# Nanobody substitutions against Hyphomonas ParE

The binder covers a largely helical patch of its target, the plasmid stabilization protein ParE from an unclassified Hyphomonas. The patch mixes aromatic and charged side chains and extends to a neighbouring strand and the N-terminus. All structures and binding effects here are model predictions, not experimental findings.

Target sequence, possibly a single domain of the protein: MILRLTPAAEHDLRRIFNEGVRLFGEAQARRYVEQIGKALRFVGDFPEAVRLREEFYRPVRVHRAGAHVIIFDIVGDEVIVIRIRHGHEDWSTD

Starting binder, a 125-residue nanobody (VHH): QVQLVETGGGLVQAGGSLRLSCAASGRTIINYAMAWFRQAPGTEREFVALIDWEDDTYYADSVKGRFVISRDNDKNMAYLQMNSLKSEDTAIYYCGAVLRRRLGGGRNYGRFDYWGQGTQVTVSS

The two are predicted to dock like this:
Amino acid sequence: MILRLTPAAEHDLRRIFNEGVRLFGEAQARRYVEQIGKALRFVGDFPEAVRLREEFYRPVRVHRAGAHVIIFDIVGDEVIVIRIRHGHEDWSTD
Amino acid sequence: QVQLVETGGGLVQAGGSLRLSCAASGRTIINYAMAWFRQAPGTEREFVALIDWEDDTYYADSVKGRFVISRDNDKNMAYLQMNSLKSEDTAIYYCGAVLRRRLGGGRNYGRFDYWGQGTQVTVSS
């Protein structure tokens, strides 16, 4: 397994942390990002536990992590995290 | 080679509890991730819960807070405690296992190598 985040996904994670600090303080933001980190490890280690969703313009796998979803795909021997979006955002075009 | 046998299924009323057991033989499970999946008629097999070789646990959102996965390496067993059961939990439940080292070795990442035959859980209203 090789887990990789796209530059967009890395920026998504930074946004999540910065928003969390602003709204809830640094300690709570760190705990939340750690929760997402555990979910990232899960999808990296067990990507086939998450079903492929074909209802979008391209097939992707979607795993919920708190209020966010991890959008990823398996490409070759890598797990590619495409985006980490809030659960109610429109990510159908990503 | 690991062989897996599920037990503990049955008929239970909504709100009730069941404990599923997965007996492993052939090899110790100490270096395996153990997982439960389920499949209702007309659906794809879906992930329920996983416990890895470091005892970290993961749950599907639909069961989080209600189900508890555990393992006993000395008895070579994995368990799924199912509480607050709902009619939507009705399915055949399968125990699966994946060897730790396969996660680093190319195209077999996260693939479950071994499966049991399944045990039926039926939740009546």

Numbering runs sequentially along each chain and follows no antibody scheme. At the start, binder A33, L50, D52, W53 and V98 gather around target F46, while binder F47 and Y58 lie against target F42. Binder D56, D61 and R111 form salt bridges with target R41, R64 and E48, respectively. Each step makes substitutions in the parent, the best binder so far, and is compared with it.

Step 1. Once E54→D is introduced, the predicted interaction with the target persists about unaltered. Neither acid makes a steady target contact from this CDR2 position, so shortening the side chain while keeping its charge probably has little to disturb. The parent keeps E54.

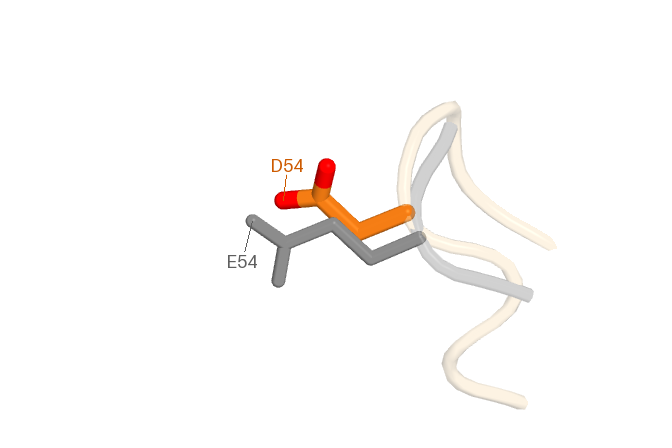
E54→D, with no target residue near enough to draw; close-ups show the old side chain in gray, the new one in orange and target residues in blue. Only one of the repeated predictions is pictured each time, with dashes for its possible hydrogen bonds; some don't hold up in repeat predictions, and the text doesn't count them.

Step 2. Predicted affinity after A33→M and L103→I stands below that of the parent. A33 in CDR1 rests against target F46, and L103 in CDR3 only grazes target M1. The variant has no reliable placement on the target. Methionine may crowd a space that suits alanine, but the two substitutions cannot be judged separately, and both are dropped.

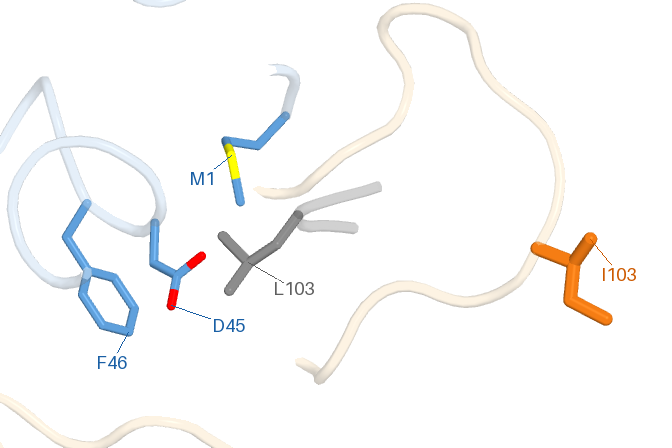
L103→I near target M1, D45 and F46, with the variant superimposed on the parent's pose.

Step 3. Swapped into the parent, G104→P and R111→A do little to alter predicted binding. Position 104 in CDR3 has no steady contact as either glycine or proline. Alanine at 111 gives up the salt bridge with target E48 and merely brushes that residue, which suggests that the charge pair contributes little. Neither substitution is kept.

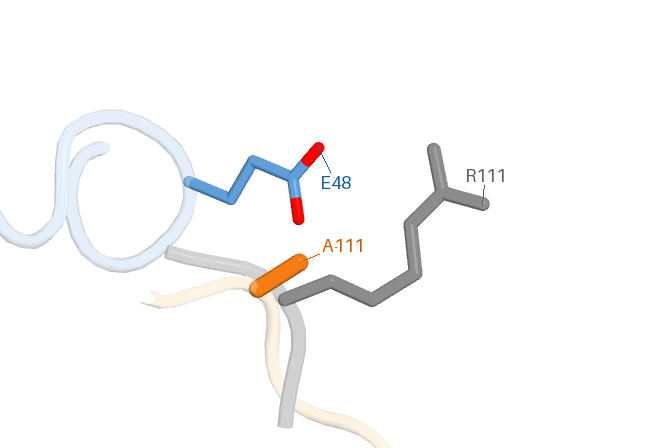
R111→A beside target E48.

Step 4. Once L50→W is introduced, the modelled interaction weakens. L50 in CDR2 lies against the ring of target F46, and with tryptophan there the model cannot settle on a binding arrangement. Both side chains are hydrophobic, so the likely problem is shape: a rigid indole needs much more room than leucine. L50 stays.

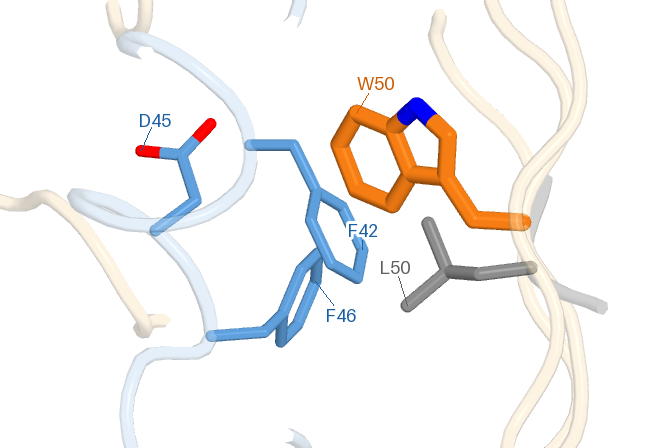
L50→W among target F42, D45 and F46.

Step 5. Predicted affinity after Y58→R falls below the parent's. The CDR2 tyrosine packs against target K38 and F42, whereas the arginine variant finds no dependable pose. Arginine removes that ring packing and would bring positive charge close to target K38 and R41, either of which could be costly in this parent. Y58 is retained.

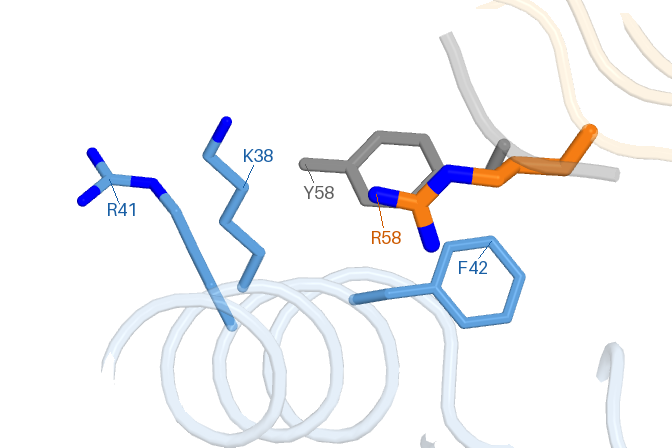
Y58→R near target K38, R41 and F42.

Step 6. Swapped into the parent, T57→W leaves expected binding about the same. This CDR2 residue makes a backbone hydrogen bond to target K38, and tryptophan preserves it, as is reasonable for a bond that does not use the binder's side chain. Elsewhere, binder E44 comes to rest on target R51 without evident benefit. The parent keeps T57.

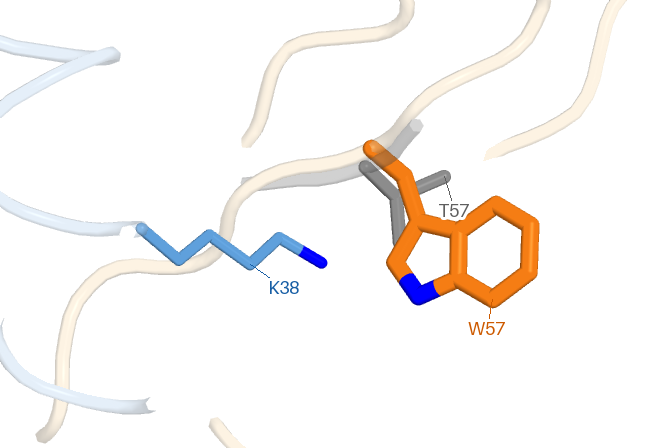
T57→W beside target K38.

Step 7. Once L50→R and Y109→N are introduced, the predicted interaction weakens. In the parent, L50 contacts target F46, and Y109 in CDR3 lies across target M1, P47 and D77. The variant cannot be placed with any certainty. A long, charged side chain is plausibly a poor substitute for leucine against an aromatic ring, though the smaller residue at 109 may also matter. Both are discarded.

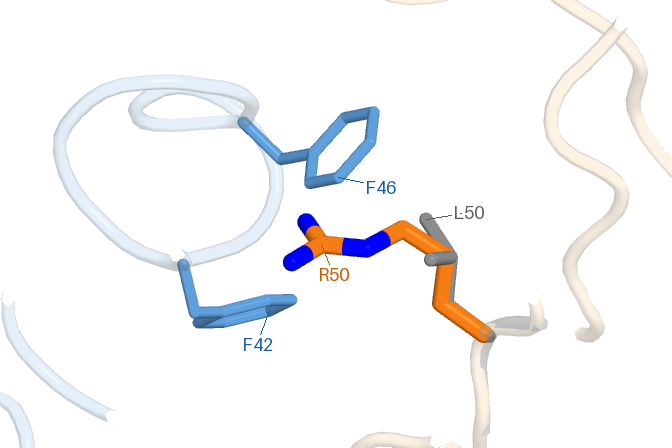
L50→R near target F42 and F46, with the variant superimposed on the parent's pose.

Step 8. Predicted affinity after V98→I stands roughly level with that of the parent. Both branched hydrophobic residues reach target F46 from CDR3, and binder Y109 picks up a contact with target D45. There seems to be room for the extra carbon but no reward for it, so V98 remains.

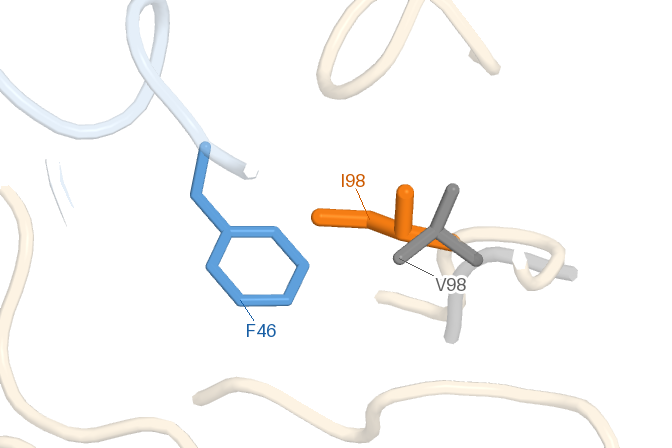
V98→I against target F46.

Step 9. Swapped into the parent, G104→N makes little difference to modelled binding. Like glycine and proline, asparagine forms no lasting target contact here. The salt bridge between binder R111 and target E48 disappears, again without a clear cost. The substitution is not adopted.

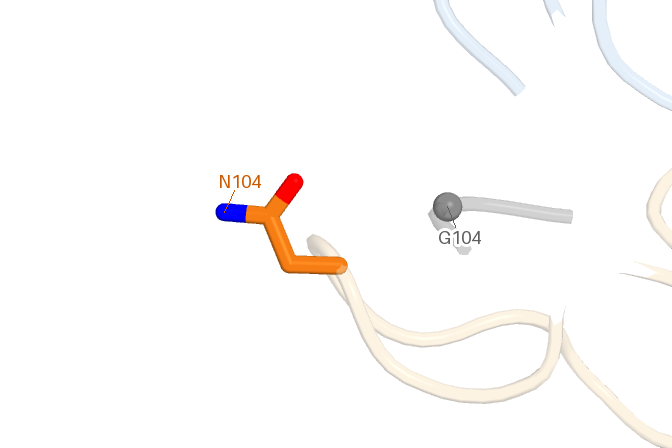
G104→N, with the parent superimposed on the variant's pose and no target residue near enough to draw.

Step 10. Once L50→E and G105→K are introduced, the interaction is predicted to weaken. L50 sits on target F46, G105 in CDR3 has no steady contact, and the variant has no well-defined pose. Burying a carboxylate against phenylalanine is the likelier cause, although lysine could also disturb the loop. The results at 50 fit a need for a moderately sized nonpolar residue, and the parent is unchanged.

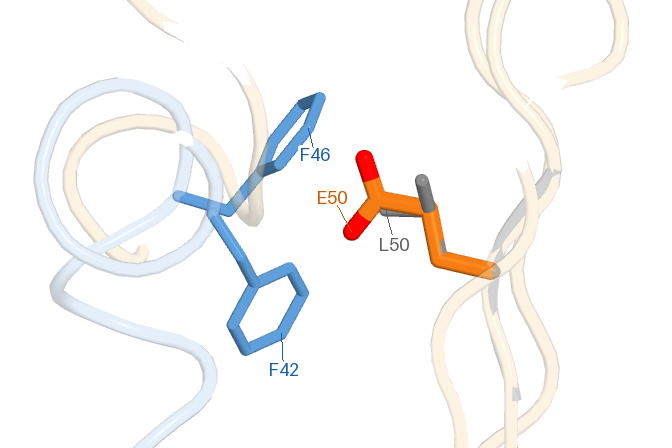
L50→E near target F42 and F46, with the variant superimposed on the parent's pose.

Step 11. Expected affinity after Y58→E stands below that of the parent. An acid might seem a good partner for target K38 and R41, but the model yields no trustworthy complex to replace the one in which tyrosine lies on target K38 and F42. With both charges faring poorly, simple repulsion is unlikely to be the whole explanation. Y58 stays.

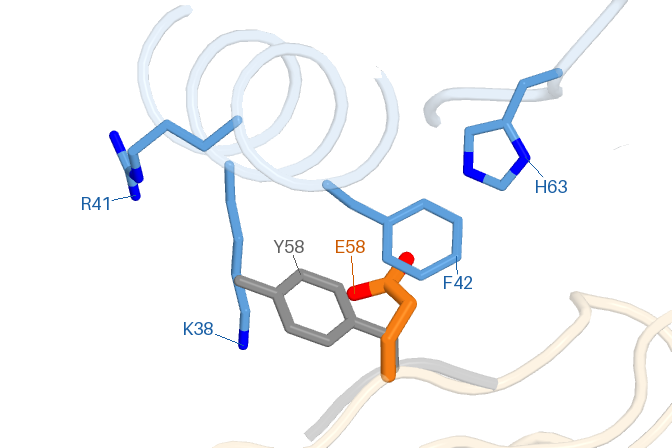
Y58→E near target K38, R41, F42 and H63.

Step 12. Swapped into the parent, Y58→Q and G106→H impair predicted binding. Glutamine replaces the ring that meets target K38 and F42, while histidine adds bulk at a CDR3 glycine with no steady target contact. The variant's placement is uncertain, and the loss could come from either substitution or from both. Neither is carried forward.

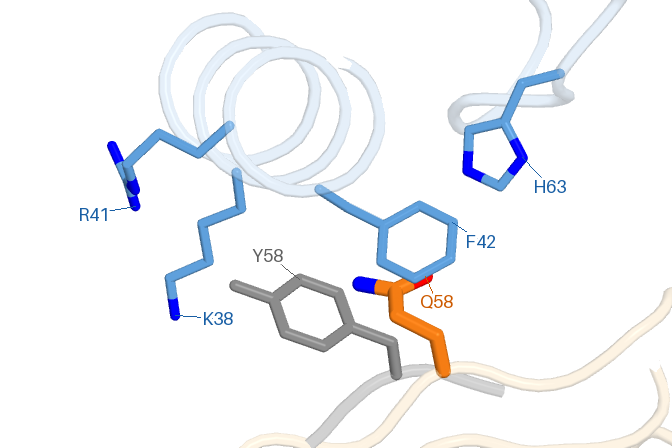
Y58→Q near target K38, R41, F42 and H63.

Step 13. Once Y58→D is introduced, the computed interaction weakens, and again no reliable pose emerges. Aspartate is short and charged, so it probably cannot cover target K38 and F42 as tyrosine does, and it is costly to strip of water. This parent tolerates none of the charged residues tried at 58 and keeps its tyrosine.

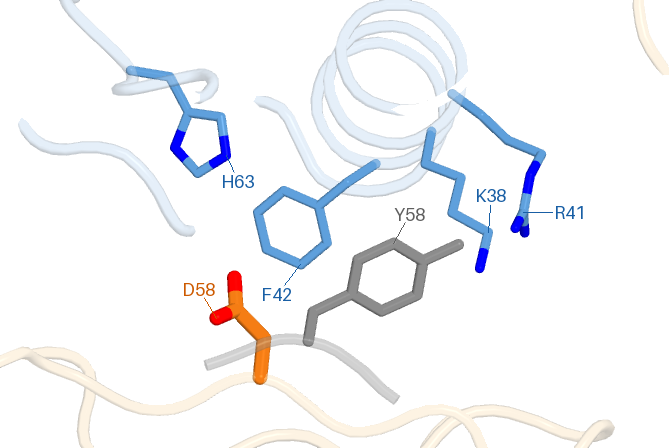
Y58→D near target K38, R41, F42 and H63.

Step 14. Predicted affinity after Y109→K is about level with the parent's. Lysine keeps the contact with target M1, loses that with target P47, and forms a salt bridge with target D77 where tyrosine simply packed. The bridge from binder R111 to target E48 is lost. These gains and losses may cancel, or may all be minor. Y109 is retained.

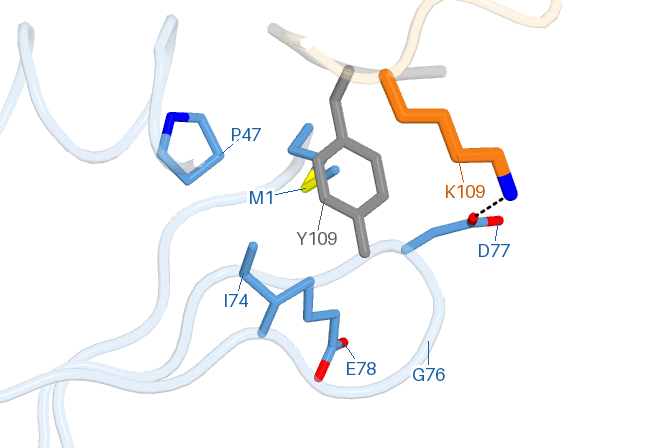
Y109→K among target residues including M1, P47 and D77.

Step 15. Swapped into the parent, D52→Y and G106→S boost predicted binding. D52 in CDR2 lay against target F46, whereas tyrosine packs on target R41 and D45 and hydrogen-bonds to D45. Replacing an acid with a neutral ring that can donate a hydrogen bond plausibly suits a site beside a target acid. S106 only skims target M1, where glycine had no steady contact.

The interface also shifts. Binder Y58 gains contacts with target A39 and H63, including a hydrogen bond to H63. Binder A33 and W53 leave target F46, and binder F47 leaves target A49. This step does not separate the two substitutions, and both enter the new parent.

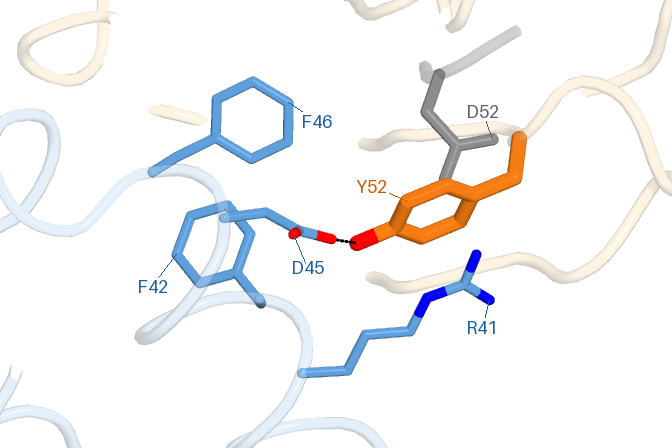
D52→Y among target R41, F42, D45 and F46.

Step 16. Once Y109→F is introduced, the predicted interaction strengthens. In the current parent the tyrosine lies against target E48, while phenylalanine rests on target M1. Without its hydroxyl the ring may be better suited to a nonpolar neighbour, though this small exchange of contacts does not fully explain the gain. F109 is carried forward.

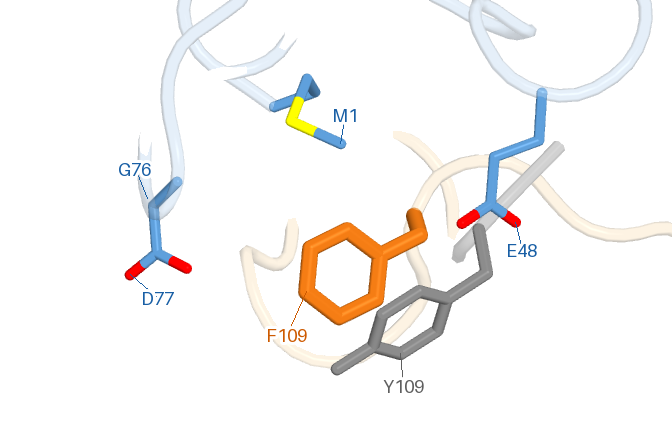
Y109→F near target M1, E48, G76 and D77.

Step 17. Predicted affinity after Y58→Q stands above that of the parent. Glutamine gives up tyrosine's packing on target K38 and H63, but keeps the contacts with target A39 and F42 and the hydrogen bond to H63. Binder D56 now packs on target K38, and binder K64 hydrogen-bonds to the backbone of target R64. The slimmer, neutral amide may let these neighbours settle closer, and Q58 joins the parent.

The same substitution was part of a predicted loss in step 12. That variant also carried H106, and it came before position 58 had gained its bond to target H63, so either difference could account for the reversal.

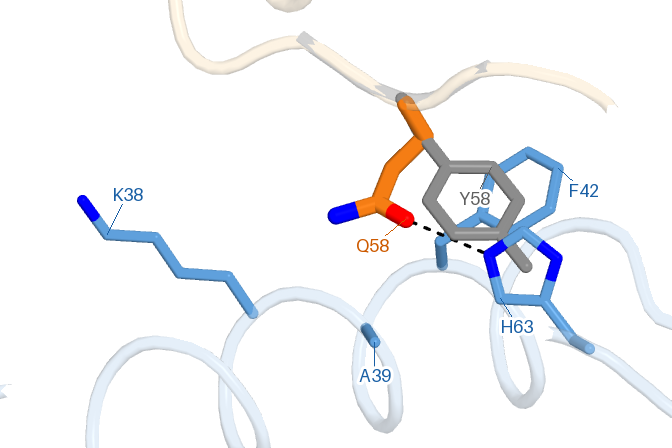
Y58→Q among target K38, A39, F42 and H63, with the parent superimposed on the variant's pose.

Step 18. Swapped into the parent, S106→G leaves modelled binding essentially unchanged. Both residues make only glancing contact with target M1. Since undoing the serine costs so little, Y52 is the likelier source of the gain in step 15, although this test is made in a later background. S106 stays.

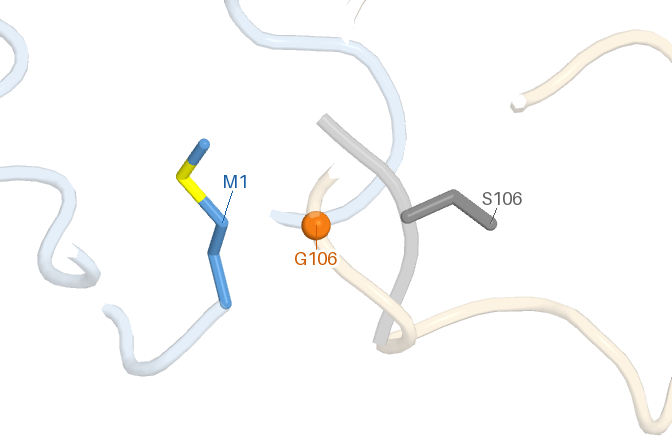
S106→G beside target M1.

Step 19. Once F109→T is introduced, the predicted interaction remains much as it was. By now F109 only brushes target E48, and threonine has no steady contact. Other CDR3 residues may compensate: binder L103 meets target D45, binder S106 meets target I2, and binder N108 forms a backbone-to-backbone hydrogen bond with target M1. The parent keeps F109.

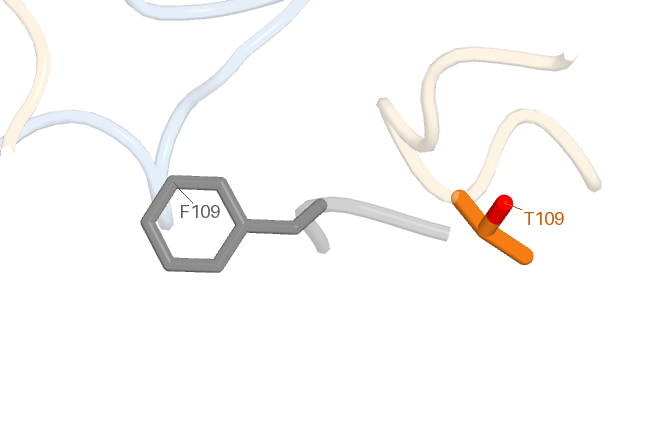
F109→T, with the parent superimposed on the variant's pose and no target residue near enough to draw.

The best design overall comes from step 17 and carries D52→Y, Y58→Q, G106→S and Y109→F. It is predicted to bind far better than the starting nanobody, and its modelled interface is well defined.

Final binder: QVQLVETGGGLVQAGGSLRLSCAASGRTIINYAMAWFRQAPGTEREFVALIYWEDDTQYADSVKGRFVISRDNDKNMAYLQMNSLKSEDTAIYYCGAVLRRRLGGSRNFGRFDYWGQGTQVTVSS

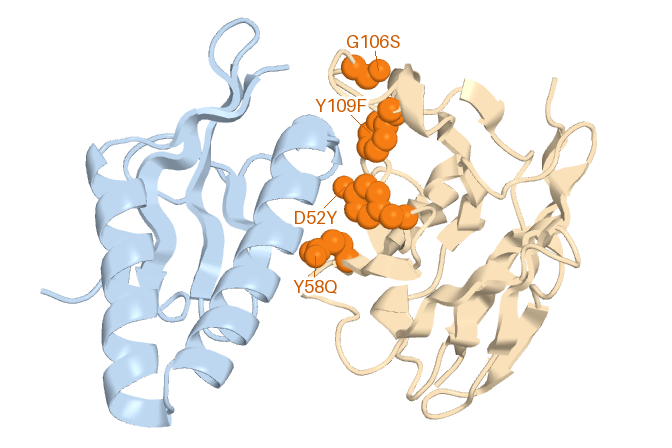
The whole final complex, with the target in pale blue, the binder in pale orange and side chains that differ from the start as orange spheres.

Against this target, the predictions favor a nonpolar centre over target F42, F46 and A49, supplied by binder F37, F47, L50, V98, L103 and F112. Leucine is preferred at 50, where tryptophan alone and charged residues in paired substitutions all lower predicted binding. Position 98 accepts valine or isoleucine.

Beside that centre, the predictions favor neutral side chains that both pack and hydrogen-bond. Binder Y52 lies on target R41 and F46 and bonds to target D45, while binder Q58 lies on target A39 and F42 and bonds to target H63. Charged residues at 58 appear best avoided, though they are tested only in the starting background.

Binder acids meet the basic rim in the final model: E54 pairs with target R41, D56 with target K38 and R41, and D61 with target R64, whose backbone also bonds to binder K64. Their individual worth in this design is untested. The predictions show little reward for a salt bridge to target E48 or D77, or for the side chains tried at binder 57 and 104. Phenylalanine is favored over tyrosine at 109, but threonine does about as well in the final background, so a ring there appears optional.